Mutations in a nanobody designed against Cmr5

The target was the bacterial CRISPR type III-B/RAMP module-associated protein Cmr5: MNTTAQKSSTSHPRPTLEQLRAQDAWRRAEVVKNESGQKYDKYVDAAKALPALIMNSGLMQVLAFCQEKGQKESGWHYGRVAADLRDWLQQRFPQRFPSAEFEPFMNQLMQASPQDFQAITAEAFAWLRWLRQMASARQGRD

The starting nanobody, numbered sequentially along its chain, was: QVQLVESGGGLVQAGGSLRLSCAASGSISDAILVGWYRQAPGKQRELVAAILSDGIIFYADSVKGRFTLSRDNAKNTVYLQMNSLKPEDTAVYYCNVELDTEYWGQGTQVTVSS

Predicted structure:
Amino acid sequence: MNTTAQKSSTSHPRPTLEQLRAQDAWRRAEVVKNESGQKYDKYVDAAKALPALIMNSGLMQVLAFCQEKGQKESGWHYGRVAADLRDWLQQRFPQRFPSAEFEPFMNQLMQASPQDFQAITAEAFAWLRWLRQMASARQGRD
Amino acid sequence: QVQLVESGGGLVQAGGSLRLSCAASGSISDAILVGWYRQAPGKQRELVAAILSDGIIFYADSVKGRFTLSRDNAKNTVYLQMNSLKPEDTAVYYCNVELDTEYWGQGTQVTVSS
Repeated sequence: MNTTAQKSSTSHPRPTLEQLRAQDAWRRAEVVKNESGQKYDKYVDAAKALPALIMNSGLMQVLAFCQEKGQKESGWHYGRVAADLRDWLQQRFPQRFPSAEFEPFMNQLMQASPQDFQAITAEAFAWLRWLRQMASARQGRD
Repeated sequence: QVQLVESGGGLVQAGGSLRLSCAASGSISDAILVGWYRQAPGKQRELVAAILSDGIIFYADSVKGRFTLSRDNAKNTVYLQMNSLKPEDTAVYYCNVELDTEYWGQGTQVTVSS
């Protein structure tokens, strides 16, 4: 008879959604800082700029803009922030986004209902709020 | 502290052109975003075009191909060249600079008549 012994009696609270957003943003900013070296400041600037762009032009247009600019080295930081955002949104909505790759991600956005699109956009804002803060915190520690 | 002074608005017929200028009282070279917003009556303010800190320019889809954003660093001035104007471009246009805080101009009226 195999009896599963519970070693821990501690009820550890699950992270809140705000905590998950902050943890993901901190982790991704760390990865980018380690990989990008001197380019890191551009990633931070892109993270700060995207919320204003999305608010006034919509999530789809901004993701397309970032993909286009990210095809060139001069726009690498827009491509990277957008890729990280798609990865986060895919983790948050895995049934809607089977892939975080640009084309299949955009295809799913185009098919989203107005309500779903609004929820996805709100999540993008909530995550970007943490990303701009977490990325900036690492910038100032140099 | 930065002051922004807009000019160049006015009344123009559809298909016409206007050039808006925004003169800054101090350096805007470190801005995260420098650009133009507009607000039509009964609508929310929207971003029209922006120069980002790396020099890349964003355009809203509604103006792409018709509007050109540029800057003159020596004069701390930002320009919005508006071509092929349509009645739906009618709005108050605001210069905006995001530095340590947001700075806004007073707005300049653009009216496009049919």

All structures and verdicts described here came from computed predictions of the interface, and no affinity was measured.

Round 1 introduced D54->S + I57->M in the nanobody's CDR2. The starting design could not be placed reliably on the target, so neither original residue had known partners. Predicted affinity decreased, and the start remained the running best. The variant's placement was equally uncertain, leaving no contacts to explain the cost of removing an acid and exchanging a branched side chain for a flexible one.

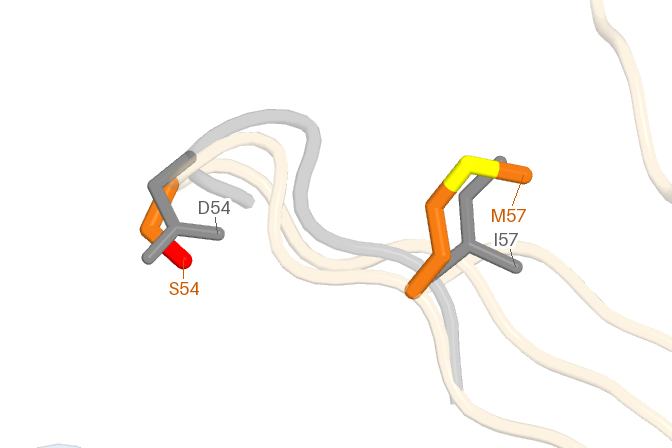
D54->S + I57->M, with the old binder laid onto the new pose and old side chains in gray and new in orange; target residues, blue in the close-ups, are too distant to be drawn here. These views use one predicted model apiece and draw its polar contacts as dashes; only those that persist from model to model count as bonds in the text.

Round 2 made the single CDR2 mutation F58->I, again at a position with no assignable contacts. The variant was a poorer predicted binder and was set aside. It too lacked a dependable binding mode. Since both side chains are hydrophobic, the result suggested only that the size or flat ring of phenylalanine mattered.

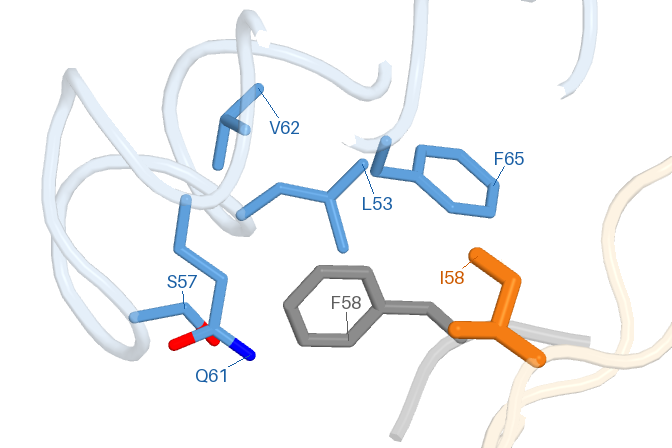
F58->I, shown with target residues L53, S57, Q61, V62 and F65.

In round 3, S53->R replaced a small CDR2 residue, whose partners were likewise unknown, with a long, positively charged one. The calculation favored this mutation, and the variant became the running best. The nanobody now took a defined position, with R53 lying against target D45 and forming a salt bridge to it. Arginine probably supplied both the reach and the charge needed to anchor the loop at this acidic site.

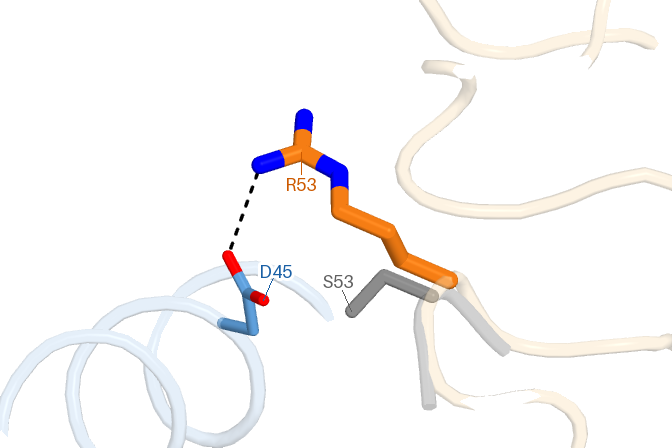
S53->R, shown with target D45.

Round 4 combined R53->S + D54->Y. R53 had been paired with target D45, while D54 had hydrogen-bonded to target H77 and Y78 and rested against the latter. Predicted affinity decreased sharply, so the running best was kept. The model no longer settled on a binding mode. Undoing the arginine could have been enough to cause this, and the separate effect of a bulky ring at position 54 could not be judged.

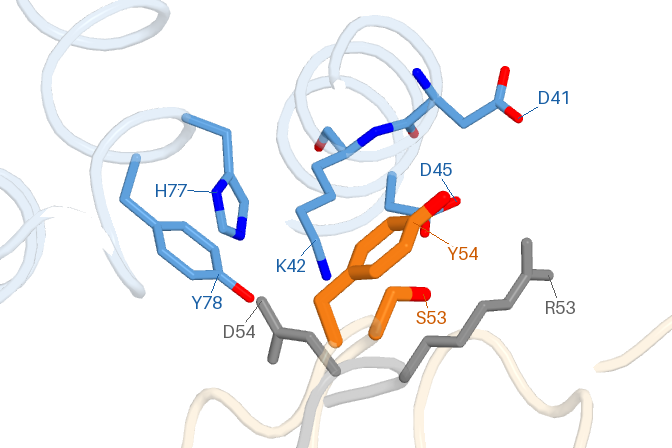
R53->S + D54->Y, laid onto the earlier design's pose, with target D41, K42, D45, H77 and Y78.

Round 5 tested L52->P + D54->S. In CDR2, L52 had sat against the aromatic target residues F65 and Y78, beside the hydrogen bonds from D54 to target H77 and Y78. The pair was strongly disfavored by the calculation and was dropped. No reliable placement remained. Proline may have distorted the loop, and serine may have been too short to replace the carboxylate, but their effects were not separable.

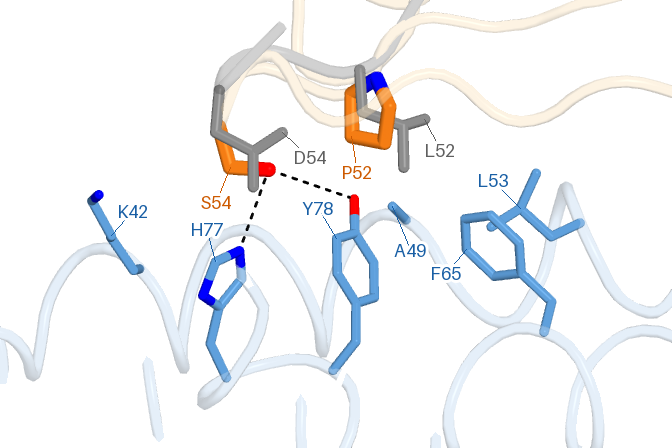
L52->P + D54->S, shown with target A49, L53, F65, H77 and Y78.

Round 6 brought I56->E + I57->V, further along CDR2. I56 had contacted target F65, K69 and Y78, whereas I57 had only grazed F65. The result was a better predicted binder, and both mutations were carried forward. E56 gave up the contact with F65 but stayed against K69 and Y78 and added a salt bridge to K69, while V57 remained peripheral. A polar tip suited to the lysine was the likelier source of the gain, although neither mutation was tested alone.

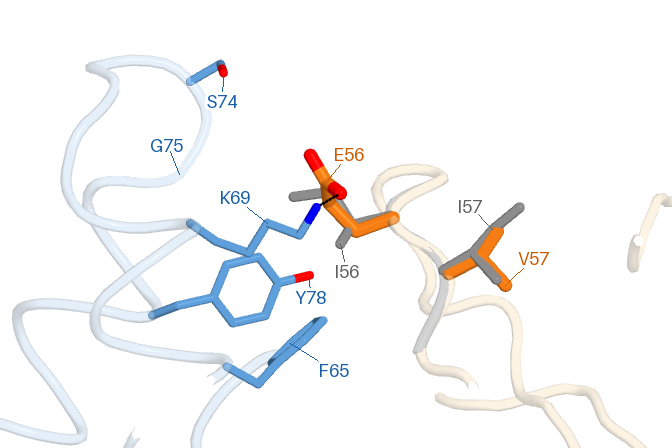
I56->E + I57->V, shown with target F65, K69, S74, G75 and Y78.

The mutations of round 7 were I32->Q + L52->Y. I32, in CDR1, had lain against target K48 and A49, and L52 against target F65 and Y78. Together they were predicted to diminish binding greatly, and neither was retained. The nanobody's position became uncertain. Glutamine may have been a poor match for the nonpolar surface of the alanine and lysine stem, or tyrosine too large to fit beside two target rings.

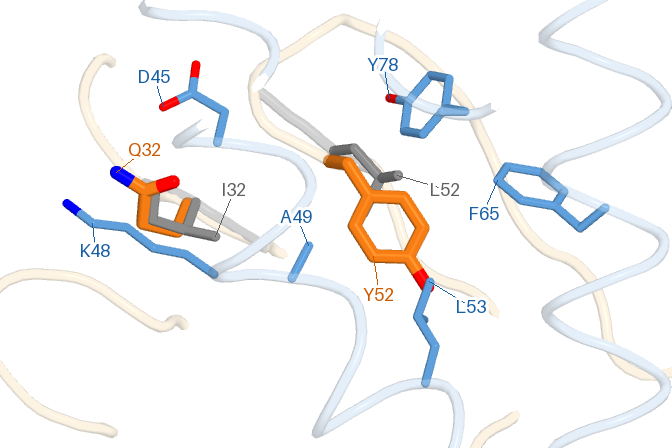
I32->Q + L52->Y, laid onto the earlier design's pose, with target D45, K48, A49, L53, F65 and Y78.

Round 8 paired E56->Q + E98->H. E56 had held the salt bridge to target K69 and contacted target Y78; E98, in CDR3, had merely brushed target K48, A52 and R132. Predicted affinity was essentially unchanged, and the running best stood. Q56 kept contact with K69 and Y78, with a hydrogen bond to the lysine in place of the salt bridge, while H98 only skimmed A52. Unless the two effects cancelled, position 56 did not need a charge as long as a polar group of the same reach was present.

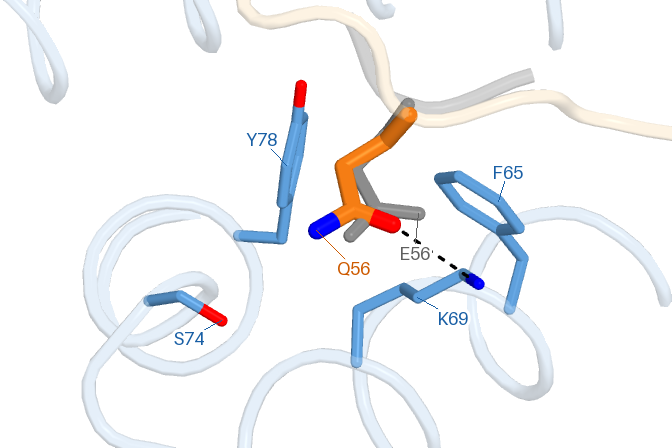
E56->Q, shown with target F65, K69, S74 and Y78.

In round 9, E56->D shortened the same side chain, the partner of target K69 and Y78, by one methylene group. Predicted affinity decreased, and glutamate was retained. D56 still touched both residues and still formed the salt bridge, so the contacts alone did not explain the loss. Taken with the glutamine variant, the result suggested that length mattered more than charge here, perhaps because a longer side chain met the lysine with less strain.

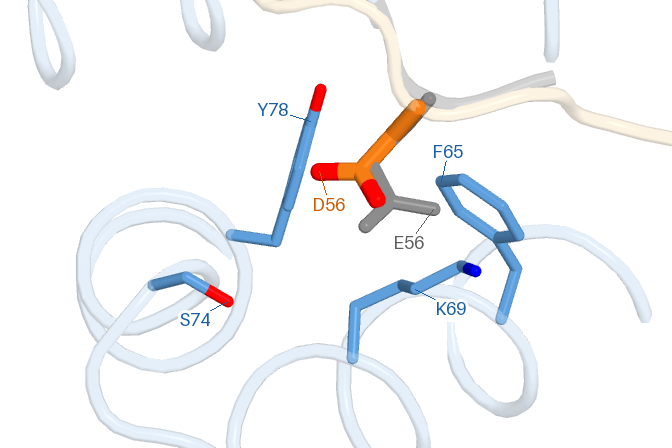
E56->D, shown with target F65, K69, S74 and Y78.

Round 10 introduced I32->L + E98->L. I32 had rested on target K48 and A49, and E98 had made only glancing contact with target K48, A52 and R132. The pair was predicted to boost binding and entered the running best. L32 kept both partners and also reached target D45, whereas L98 had no persistent contact with the target. Leucine's more distant branch point may have fitted this stretch of helix better, though removing the charge at position 98 could also have contributed.

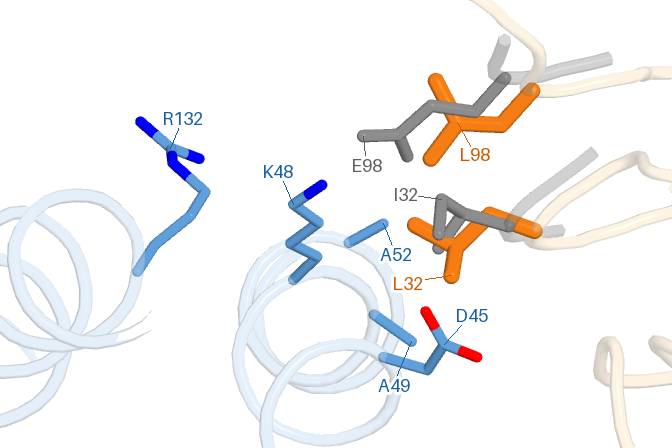
I32->L + E98->L, shown with target D45, K48, A49, A52 and R132.

Round 11 placed two tryptophans in CDR2, E56->W + F58->W. E56 had engaged target K69 and Y78, and F58 had covered a broad patch formed by target L53, S57, Q61, V62 and F65. This variant was a much poorer predicted binder and was discarded. It could not be positioned with any certainty. The large indole rings may have crowded a surface already well filled, and the polar partner for K69 was removed at the same time.

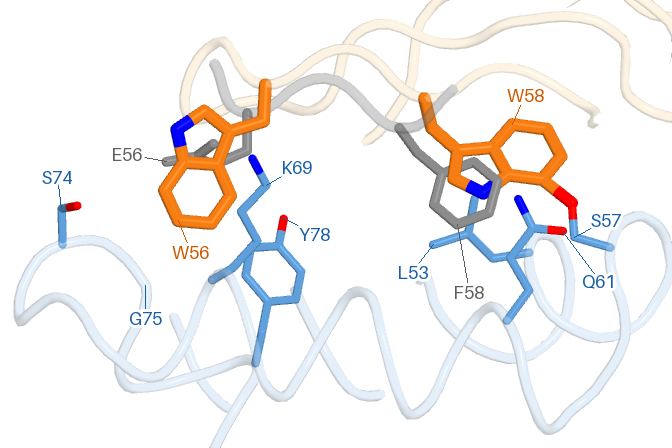
E56->W + F58->W, shown with target L53, S57, Q61, K69 and Y78.

Round 12 tested R53->F + D54->N, at the residues that had bridged to target D45 and hydrogen-bonded to target H77 and Y78, respectively. The calculation strongly disfavored the pair, leaving the running best in place. The defined binding mode disappeared. Phenylalanine offered nothing to pair with the acidic D45, which fitted the earlier benefit of arginine. Asparagine preserved the shape of aspartate but altered its charge and hydrogen bonding, and its share of the loss was unknown.

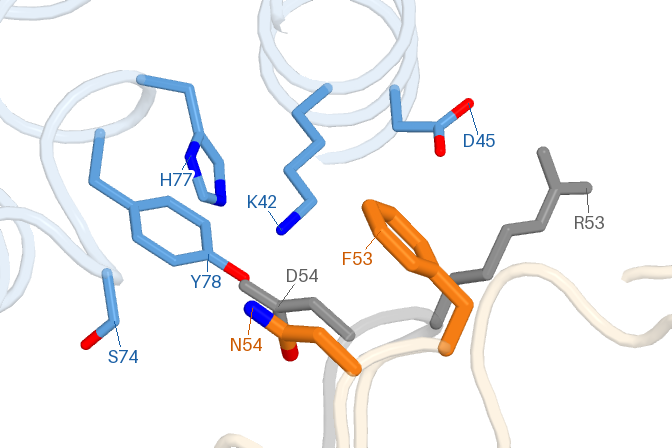
R53->F + D54->N, laid onto the earlier design's pose, with target K42, D45, S74, H77 and Y78.

In round 13, the only mutation was L52->M, where leucine had been in contact with target L53, F65 and Y78. The variant was about as good a predicted binder as the running best, which kept its leucine. M52 met the same residues, and the nanobody's L33 gained a contact with target A49. This hydrophobic site apparently accepted a flexible side chain of similar volume without benefiting from it.

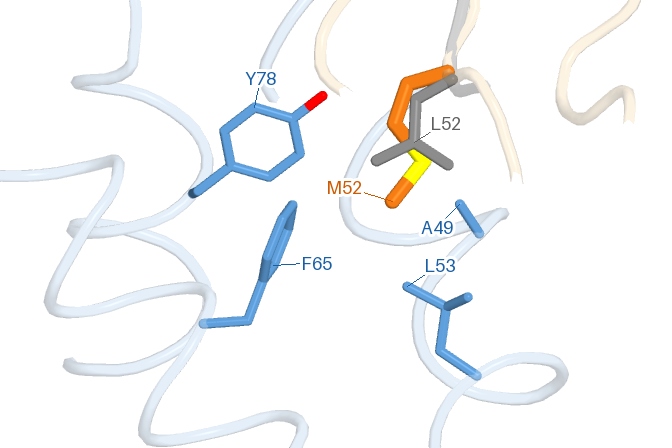
L52->M, shown with target A49, L53, F65 and Y78.

Round 14 combined E56->W + F58->Y, changing the partner of target K69 and Y78 along with the ring that lay on target L53, S57, Q61, V62 and F65. Predicted affinity decreased steeply, and the mutations were not kept. Again the placement was unreliable. Tryptophan at position 56, shared with round 11, could have explained both results, but the added hydroxyl at position 58 may also have been difficult to bury.

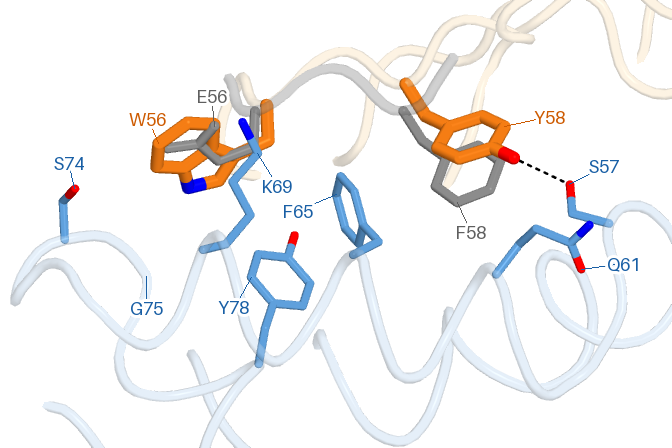
E56->W + F58->Y, shown with target S57, Q61, F65, K69 and Y78.

Round 15 paired L32->P + F58->Y. L32 had contacted target D45, K48 and A49, while F58 had occupied the patch around target V62 and F65. These mutations were predicted to diminish binding severely, so the running best was unchanged. No trustworthy binding mode emerged. Tyrosine at position 58 had now appeared in two heavily disfavored variants, which cast suspicion on it, although proline could by itself have reshaped CDR1.

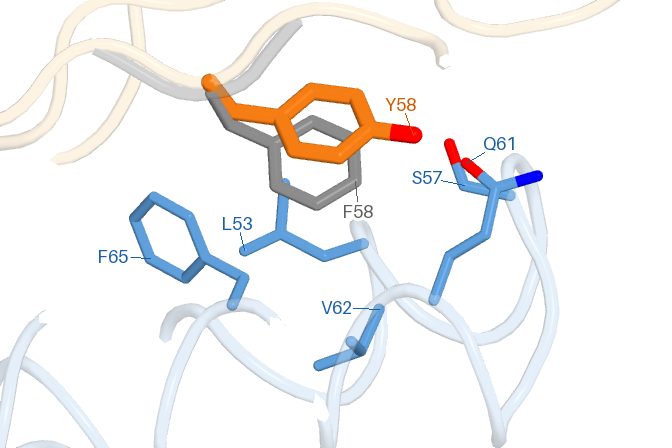
F58->Y, laid onto the earlier design's pose, with target L53, S57, Q61, V62 and F65.

Round 16 made V34->M + L99->S, in CDR1 and CDR3, where neither residue had touched the target consistently. Predicted affinity increased, and this variant became the running best. The new side chains also stayed off the target, but the neighboring nanobody residue L33 gained contact with target A49. That contact had appeared without benefit in round 13, so it was an incomplete explanation. An indirect effect on the shape of the loops was possible.

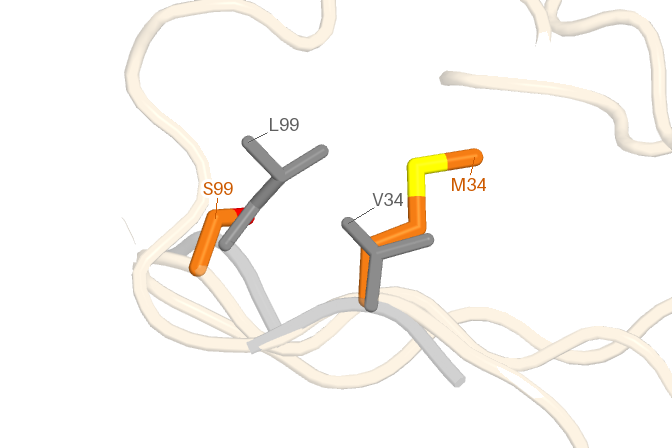
V34->M + L99->S, with no target residue near enough to be drawn.

Round 17 introduced L52->V + V57->Y. L52 had lain against target F65 and Y78, and V57 had only just reached F65. The variant was a far poorer predicted binder and was not carried forward. V52 lost F65 and made only faint contact with Y78, while Y57 remained marginal despite its size. Elsewhere, the hydrogen bond from nanobody Y37 to target N56 was lost, as was the close packing of R53 against target D45. Valine was probably too short to fill the site, loosening the wider interface, though a contribution from tyrosine could not be excluded.

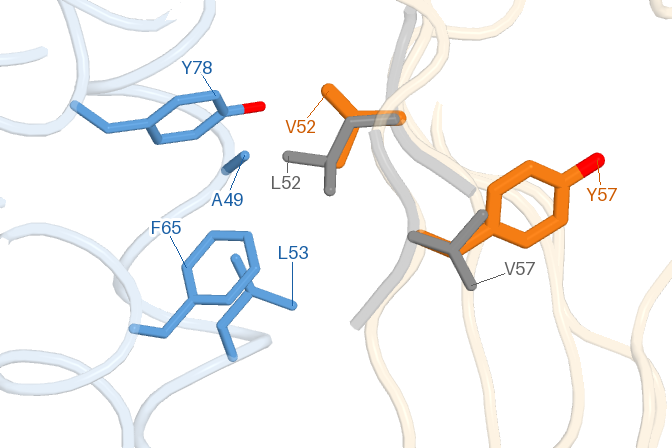
L52->V + V57->Y, shown with target A49, L53, F65 and Y78.

Round 18 tested D54->W + V57->K. D54 had supplied the hydrogen bonds to target H77 and Y78, and V57 had lightly touched target F65. The pair was heavily disfavored by the calculation, and the running best was retained. The model could no longer place the nanobody reliably. Replacing a compact hydrogen-bond acceptor with a large ring seemed the more likely cause, although the new lysine was not tested separately.

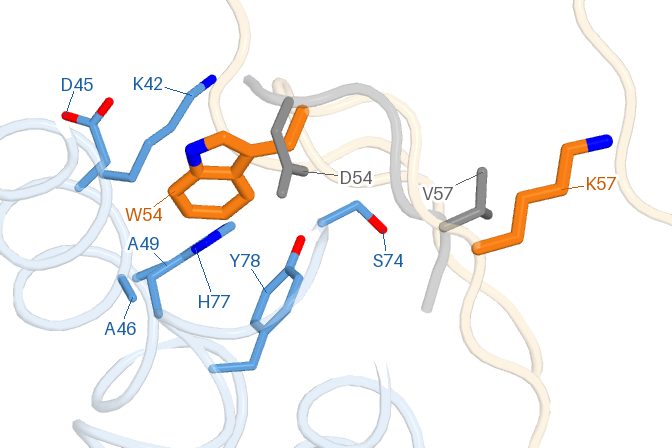
D54->W + V57->K, shown with target K42, D45, A46, A49, H77 and Y78.

The best design overall was that of round 16, carrying I32->L + V34->M + S53->R + I56->E + I57->V + E98->L + L99->S. It was a far better predicted binder than the start and had a confidently modelled interface.

Its sequence was: QVQLVESGGGLVQAGGSLRLSCAASGSISDALLMGWYRQAPGKQRELVAAILRDGEVFYADSVKGRFTLSRDNAKNTVYLQMNSLKPEDTAVYYCNVLSDTEYWGQGTQVTVSS

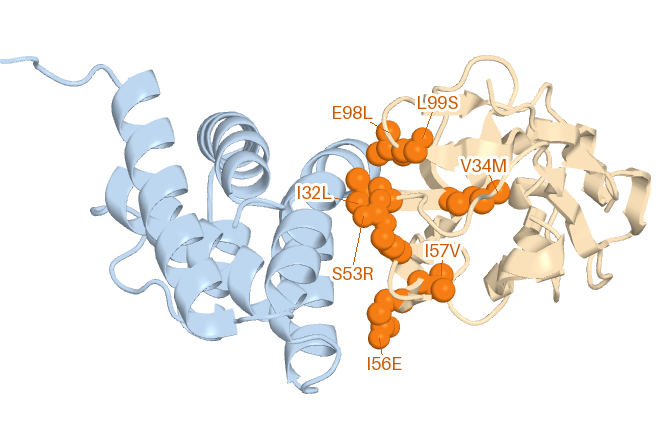
The final complex, with the target in pale blue, the nanobody in pale orange and side chains that differ from the start as orange spheres.

The predictions favored a nanobody that met this helical face of Cmr5 mainly through CDR2. They favored arginine at position 53 opposite target D45, aspartate at 54 for hydrogen bonds to target H77 and Y78, and a long polar side chain at 56, glutamate or possibly glutamine, beside target K69. The hydrophobic contacts called for leucine or methionine at 52 against target F65 and Y78, and phenylalanine at 58 over target L53, S57, Q61, V62 and F65. In CDR1, L32 and L33 covered the surface around target A49, while the framework residues Y37 and L47, which were never varied, met target N56. CDR3 made no lasting contact in the best design.

The calculation disfavored shortening position 56 to aspartate and replacing F58 with isoleucine. Evidence from paired mutations, and therefore less certain, also argued against removing R53 or D54, placing proline or glutamine at 32, using proline, valine or tyrosine at 52, and introducing larger rings at 56 or 58. Overall, the predictions favored medium-sized hydrophobic side chains on the target's nonpolar patches, flanked by polar groups with the reach to meet their partners.